The starting design is a nanobody of 119 residues, set against a largely helical patch on an acyl carrier protein from Limimaricola. Every structure and outcome here is computed, and no binding has been measured.

Target sequence: MSSGEPFEALTLKTSELAHLMDKAETTRRRAIAERVADWDEENFADDPVATEQIGGSIERIEVALDDLFLMRAAYVFDGRRDEVSVPVSDLVDLLMETDFN

Starting nanobody: QVQLVESGGGLVQAGGSLRLSCAASGIISGYALLGWYRQAPGKERELVAGITIRGGRAYYADSVKGRFTISRDNAKNTVYLQMNSLKPEDTAVYYCAAFDRGGDFTPYWGQGTQVTVSS

The two are predicted to dock like this:
């Protein structure tokens, strides 16, 4: 598909999008597990700034997990459509981890 | 058990406005999102607008962008759908839906409220 001026959306098979969302969910859950493990390994109890920073980082990833629910509801719900048009900005958000400080 | 109570539907002239409300029982932080779906006769139920509970990120179907606004009031366990510049094509039963964070994408549904837009 060659297009120099898209309307910022791509048409995808619903199954392909669901697979990308499954991978994104796995990545986000792994990122949470890594932060929990880091917290368990350190004596951060004496550092309230570090404690708040780790908690805030986990919360941002949980927000991103909620965003995945929204995308699934918007684009994949009940599987009735074989193809779906997805804004490129949503696909970038799905595949990029830039929101996980 | 989750209960969703919808209000605000009715009959309105084209170009008019309505505001739908959905009050959710229980602790709203247990849901990933609340949304509004609609179903017109002979058509599939479609997501009109949704909002994530933690981050407040909103989604709008292309057909309603710029005319509808979803918002939340977490203190009242309520989401709202402000519908402006209504068209006859917006005529449908509007359903509130709530998605549990650990769920399998089987939402809890409200009873539905009729919105009828006359020409």
């Amino acid at each position: 598909m060659s297009s120099g001026e898209p309307f910022e959306a791509l048409t995808l098979k619903t199954s392909e999008l669901a697979h990308l969302m499954d991978k994104a969910e796995t990545t986000r859950r792994r990122a949470i597990a890594e932060r929990v493990a880091d917290w368990d390994e350190e004596n951060f109890a004496d550092d309230p700034v570090a404690t708040e920073q780790i908690g805030g980082s986990i919360e941002r990833i949980e927000v991103a997990l909620d965003d995945l629910f929204l995308m699934r509801a918007a684009y994949v719900f009940d599987g009735r459509r074989d193809e779906v048009s997805v804004p490129v900005s949503d696909l970038v958000d799905l595949l990029m981890e830039t929101d996980f400080n | 058990q989750v209960q969703l109570v919808e209000s605000g539907g009715g009959l309105v002239q084209a170009g008019g406005s309505l505001r739908l409300s959905c009050a959710a029982s229980g602790i709203i932080s247990g849901y990933a999102l609340l949304g509004w779906y609609r179903q017109a006769p002979g058509k599939e139920r479609e997501l009109v607008a949704g909002i994530t509970i933690r981050g407040g990120r909103a989604y709008y179907a292309d057909s309603v962008k710029g005319r509808f606004t979803i918002s939340r009031d977490n203190a009242k366990n309520t989401v709202y759908l402000q519908m402006n510049s209504l068209k006859p094509e917006d005529t449908a039963v509007y359903y509130c839906a709530a998605f549990d964070r650990g769920g399998d994408f089987t939402p809890y549904w409200g009873q539905g409220t009729q919105v009828t837009v006359s020409s």

Residues are numbered sequentially along each chain, rather than by an antibody scheme. The binder's Ala32 and Leu33 in CDR1, Leu47 in the framework, Thr52 and Tyr59 in CDR2, and Phe105 in CDR3 together cover the target's Asp66, Phe69, Leu70, Arg72, Ala73 and Ala74. Binder arginines pair with target acids: Arg54 with Glu62, Arg101 with Asp66, and Arg57 with Asp67, Asp90 and Asp93. Each new design is made from the current lead, the best so far, and compared with it.

The first design combines R57S in CDR2 with F99E in CDR3 and is predicted to be very harmful. The binder's Arg57 had lain against the target's Asp67 and Leu70 while forming its salt bridges, whereas Phe99 had no stable contact. The variant cannot be placed on the target with confidence. Serine lacks arginine's reach and charge, which may matter, but either replacement could be responsible.

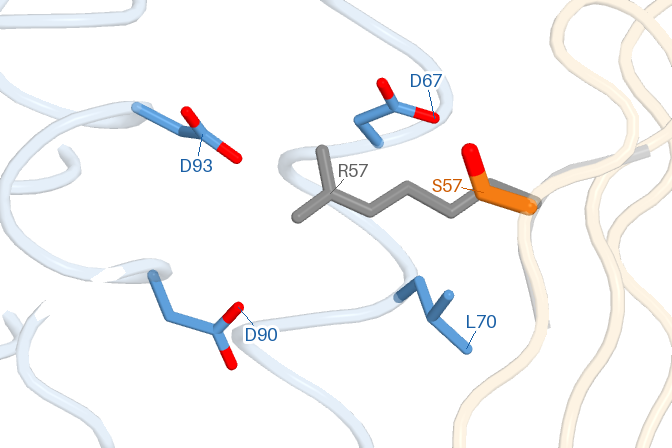
R57S laid onto the earlier pose near target Asp67, Leu70, Asp90 and Asp93, with the old side chain gray, the new one orange and target residues blue. These views use one predicted model apiece and draw its polar contacts as dashes; the discussion ignores those that don't recur across predictions.

R54G, in CDR2, is predicted to be harmful. Arg54 had rested on the target's Glu62 and Val63, forming a salt bridge with the glutamate, and with glycine no reliable pose emerges. A positive side chain plausibly suits this acidic end of the site.

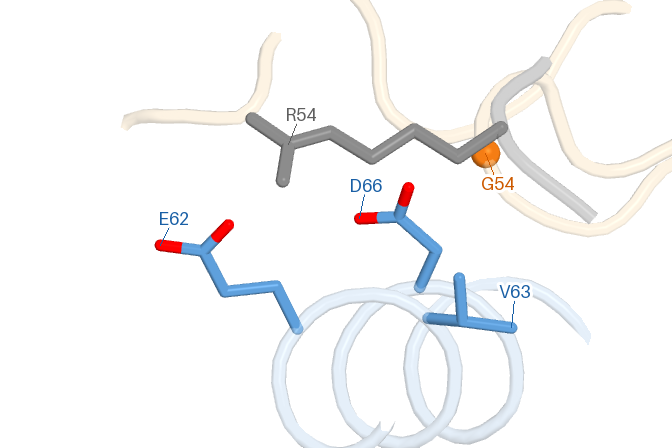
R54G laid onto the earlier pose, with target Glu62, Val63 and Asp66.

The CDR3 charge reversal R101E is predicted to be helpful and becomes the current lead. Where arginine paired with the target's Asp66, glutamate pairs with its Arg29 and lies against Phe69. Elsewhere, the binder's Leu33 reaches Ala73, Tyr37 hydrogen-bonds to the Ala73 backbone, and Thr52 hydrogen-bonds to Asp66. Arg57 gives up Asp90, Asp93 and its packing on Asp67, but keeps the Asp67 salt bridge. The new charge partner may let the whole binder settle more favorably.

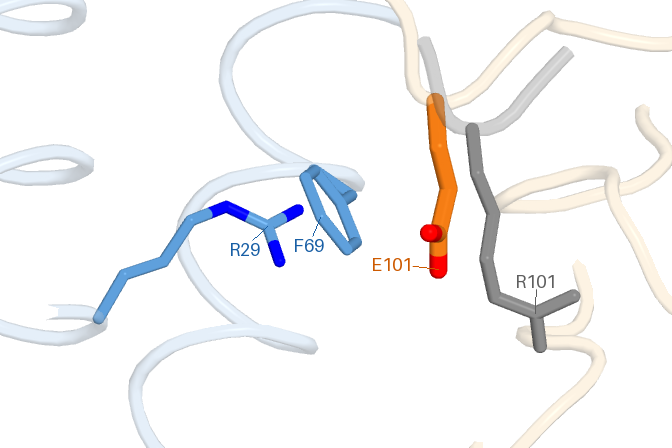
R101E with target Arg29 and Phe69, the old binder laid onto the new pose.

For T52K in CDR2 together with G103Y in CDR3, the prediction is harmful. Thr52 had touched the target's Asp66 and Leu70 and hydrogen-bonded to the aspartate. Lysine makes a salt bridge to Asp66, as does Arg57, but leaves Leu70. The binder also loses Leu33's contact with Ala73 and the Gly55 backbone bond to Asp66. Position 103 has no steady partner before or after. Added charge pairing may not repay the lost fit, though the replacements are not separated.

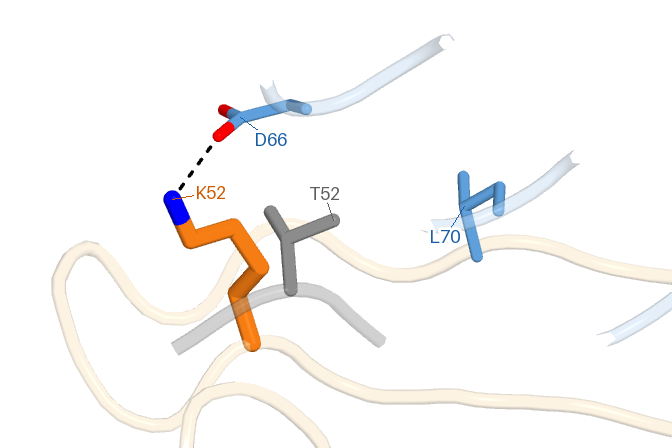
T52K beside target Asp66 and Leu70.

A design carrying only F99M is predicted to be harmful. In the current lead, this CDR3 phenylalanine sits against the target's Ala73 and Phe77. Methionine retains only Ala73, while the binder's Pro107 moves against Phe77. A flexible chain is probably a poor substitute for a flat, nonpolar ring beside the target's own ring.

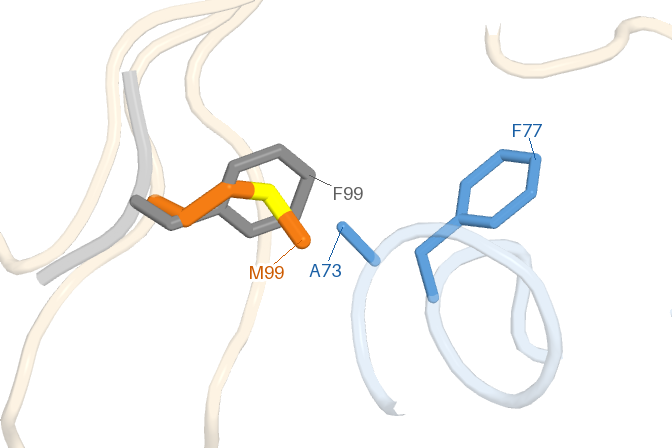
F99M with target Ala73 and Phe77.

Pairing L33F in CDR1 with G103N in CDR3 is predicted to be strongly harmful. Leu33 had packed against the target's Ala73, Gly103 had no lasting contact, and the variant yields no trustworthy pose. Phenylalanine may crowd the helix, or the loop may need glycine's flexibility; this design cannot tell us which.

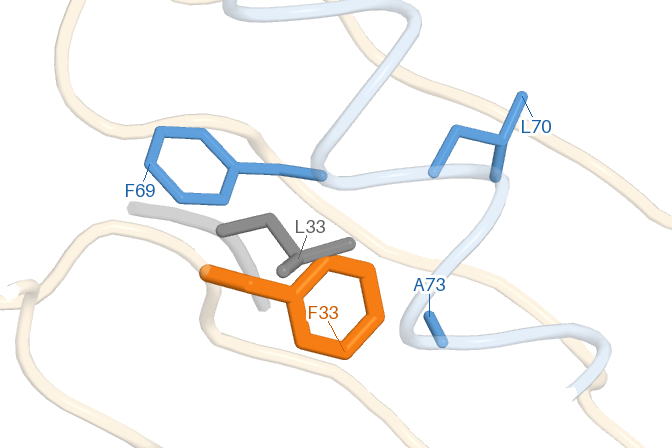
L33F near target Phe69, Leu70 and Ala73.

R54N is also predicted to be harmful. In the current lead, the binder's Arg54 only grazes the target's Asp66, and asparagine does the same, so the contacts do not explain the result. Both glycine and asparagine remove a positive charge near target acids, which suggests that attraction over a distance may count.

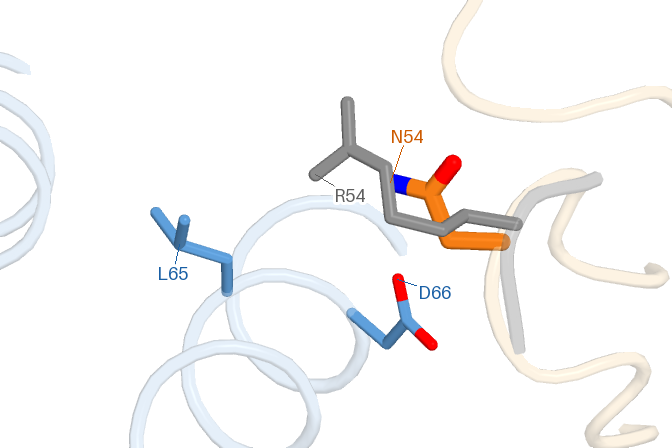
R54N near target Leu65 and Asp66.

The CDR2 replacements G50P and R57K are predicted to be harmful in combination. Proline packs against the target's Leu70 and Ala73, where glycine only brushed Leu70. Lysine keeps Arg57's salt bridge to Asp67 but trades Val63 and Asp66 for Leu70. The pose shifts, separating the binder's Leu47 from Ala73 and Phe99 from Phe77. Local gains seem to cost contacts farther away, though neither replacement can be blamed individually.

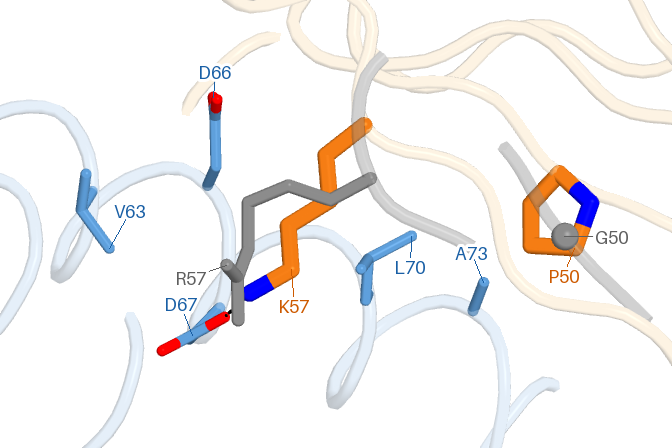
R57K and G50P with target Val63, Asp66, Asp67, Leu70 and Ala73.

Shrinking a CDR3 side chain with F105V is predicted to be harmful. Phenylalanine had spanned the target's Phe69, Arg72 and Ala73, whereas valine touches Arg72 and Val76. The binder's Arg57 gains a hydrogen bond to the Val63 backbone, but the Gly55 backbone lets go of Asp66. Valine is probably too small to cover the helix face as the ring does.

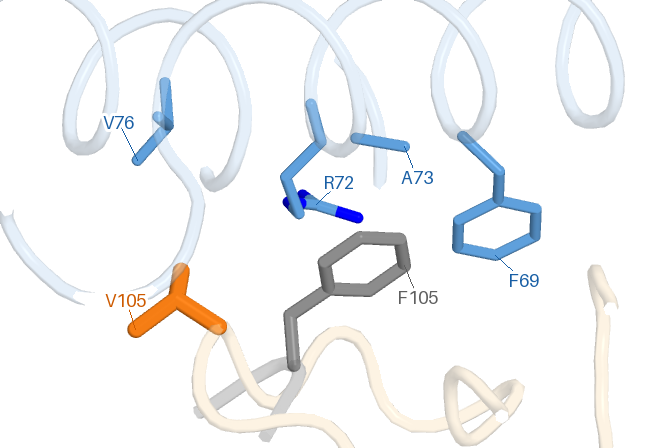
F105V among target Phe69, Arg72, Ala73 and Val76.

R57Y is predicted to be severely harmful. The binder's arginine had run along the target's Val63 and Asp66 and paired with Asp67, and with tyrosine no dependable pose is found. This replacement is made alone, so it shows that position 57 matters in itself. A rigid, neutral ring presumably cannot supply the long, charged reach needed here.

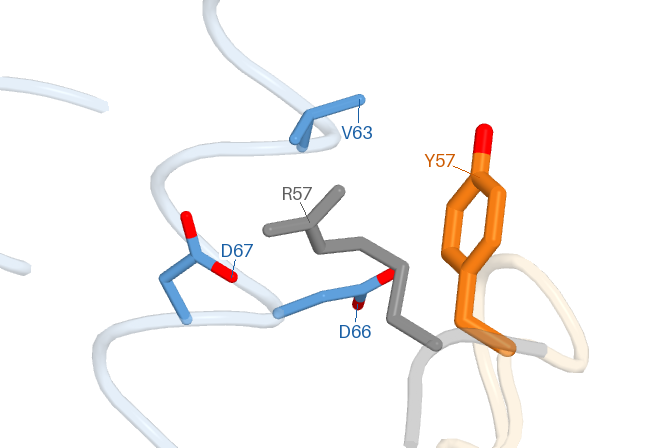
R57Y near target Val63, Asp66 and Asp67.

Together, G55L in CDR2 and G102R in CDR3 are predicted to be helpful, and both pass into the current lead. Gly55 had offered a backbone hydrogen bond to the target's Asp66. Leucine adds a side chain lying across Glu62, Val63 and Asp66, and the binder's Arg54 now forms a salt bridge with Asp66. Position 102 shows no steady contact with either residue in this comparison. Extra coverage of the helix is a plausible explanation, but leucine is not tested alone.

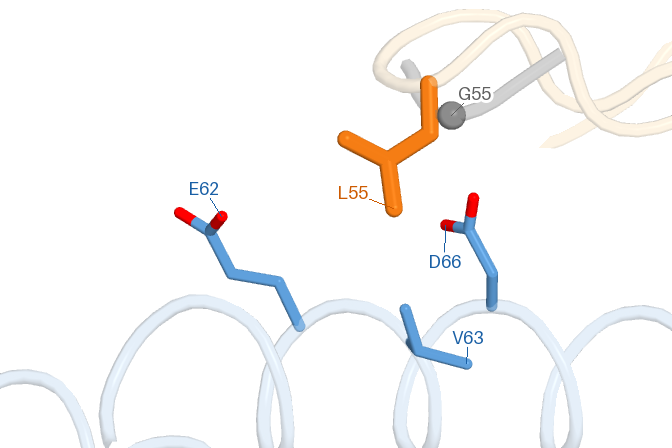
G55L with target Glu62, Val63 and Asp66.

F99Y adds just a hydroxyl group, and it is predicted to be harmful. Tyrosine touches the target's Ala73 and Phe77 as phenylalanine did, yet the salt bridges from binder Arg54 to Asp66 and from binder Glu101 to Arg29 disappear. Accommodating the hydroxyl may nudge the binder out of position. Taken with methionine, this suggests a need for both ring shape and an entirely nonpolar side chain.

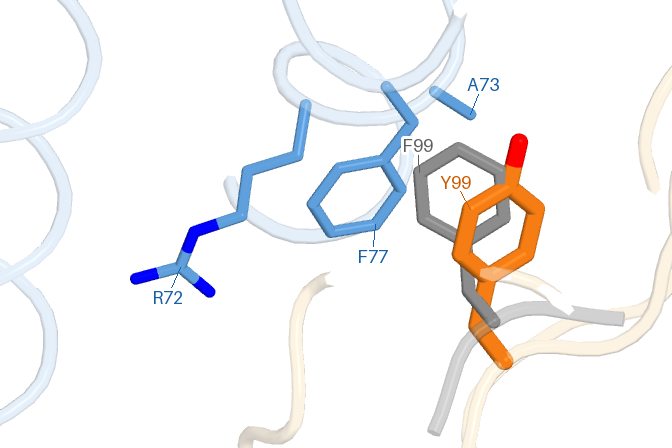
F99Y beside target Arg72, Ala73 and Phe77.

The conservative CDR3 replacement D100E is predicted to be helpful and joins the current lead. Neither aspartate nor glutamate holds a steady contact with the target, so the interface offers no direct explanation. An effect on the shape of the loop is possible.

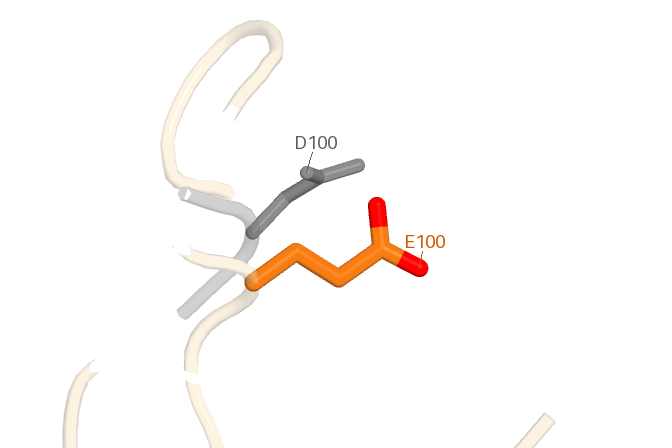
D100E, with no target residue close enough to be drawn.

With P107F in CDR3, the predicted effect is harmful. Proline had only skimmed the target's Phe77. The new ring packs on Ala73 and Phe77, while the binder's Phe99 loses both and turns to Arg72. Arg57 also exchanges packing on Val63 for a hydrogen bond to its backbone. The two binder rings appear to compete for the same surface.

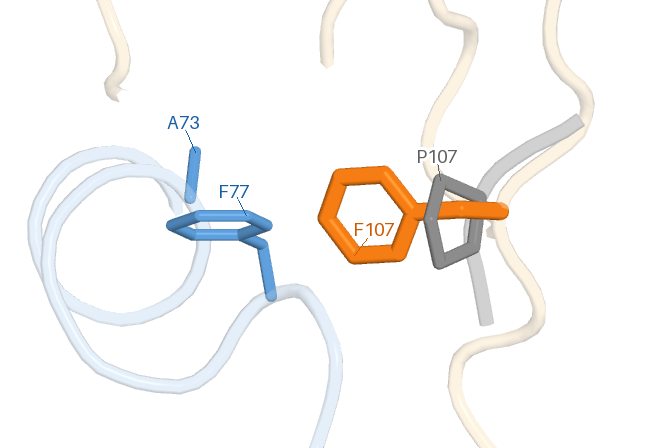
P107F with target Ala73 and Phe77.

Y59R, in CDR2, is predicted to be helpful, so it is carried forward. Tyrosine had simply rested on the target's Leu70. Arginine preserves that contact and adds a hydrogen bond to Tyr75 and a salt bridge to Asp90. It likely suits this spot because its hydrocarbon stem can cover the leucine while its charged tip reaches polar partners beyond.

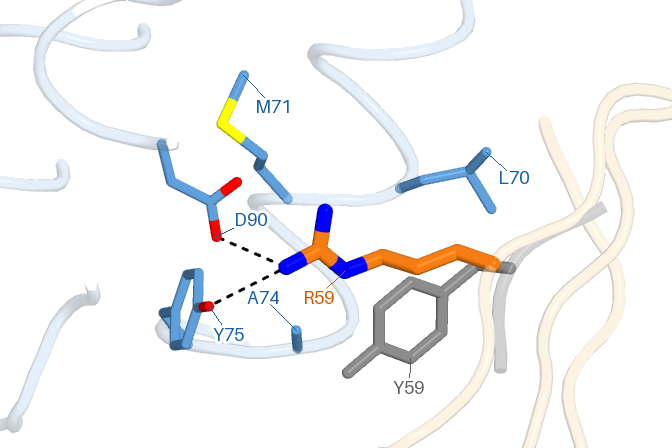
Y59R among target Leu70, Met71, Ala74, Tyr75 and Asp90.

P107A is predicted to be harmless, ranking about level with the current lead, which stays unchanged. Proline's faint contact with the target's Phe77 goes, as does the binder's Phe99 contact with Ala73. Set beside the phenylalanine result, this suggests that position 107 contributes little directly and mainly needs to leave its neighbor room.

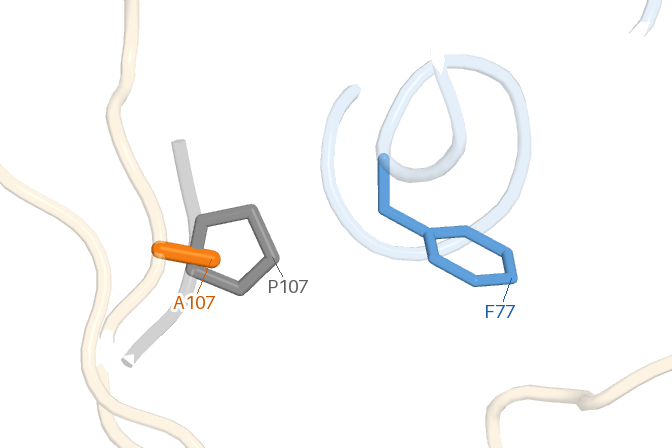
P107A near target Phe77.

The design with R59V is predicted to be harmful. Valine still touches the target's Leu70 but cannot make arginine's bonds to Tyr75 and Asp90. Tyrosine, valine and arginine all contact the leucine, so arginine's advantage most likely lies in those polar interactions.

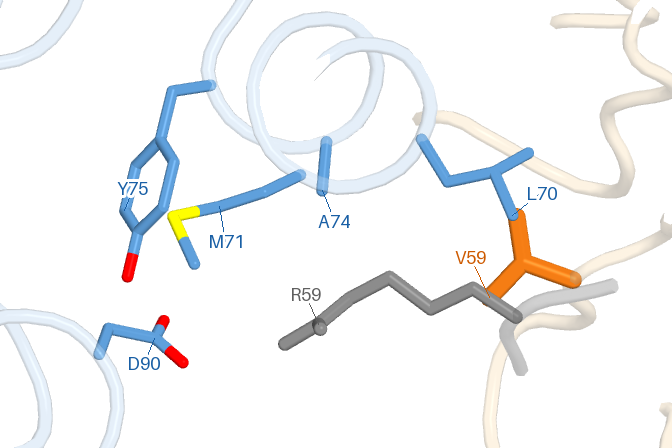
R59V among target Leu70, Met71, Ala74, Tyr75 and Asp90.

The best design overall carries G55L, Y59R, D100E, R101E and G102R. It ranks far above the start, and its interface is predicted with confidence.

Final nanobody: QVQLVESGGGLVQAGGSLRLSCAASGIISGYALLGWYRQAPGKERELVAGITIRLGRARYADSVKGRFTISRDNAKNTVYLQMNSLKPEDTAVYYCAAFEERGDFTPYWGQGTQVTVSS

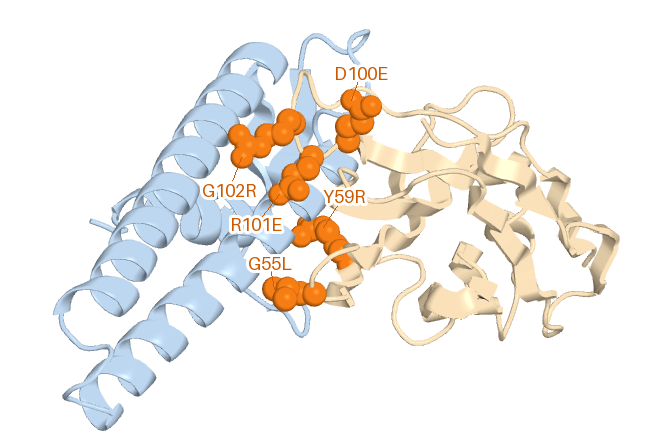
The whole final complex, with the target pale blue, the binder pale orange and side chains that differ from the start as orange spheres.

What the predictions favor against this target is a closely fitted nonpolar center with complementary charges around it. The target's Phe69, Leu70, Ala73 and Phe77 form that center, covered by the binder's Ala32, Leu33, Leu47, Phe99 and Phe105, with framework Tyr37 and Trp109 also against Phe77. Phenylalanine is the preferred side chain among those tried at 99 and 105, and position 107 does best when small.

Toward the target's acids, the predictions favor binder arginines at 54, 57 and 59, facing Asp66, Asp67 and Asp90 respectively. Among them, a compact Thr52 hydrogen-bonds to Asp66 and Leu55 lies along the helix. Toward the target's Arg29, they favor glutamate at binder position 101, and framework Glu44 pairs with the target's Arg81. Glutamate at 100 is favored for no visible reason. Arg102 is less certain, since it arrived with Leu55 and ends up against the like-charged Arg29.

The predictions argue against removing the CDR2 arginines, shrinking Phe105, making position 99 flexible or polar, and crowding it with a ring at 107. Larger residues at 33, 50, 52 and 103 also warrant caution, although they were tried only in pairs of replacements. Throughout, a new contact has to be weighed against the contacts it displaces.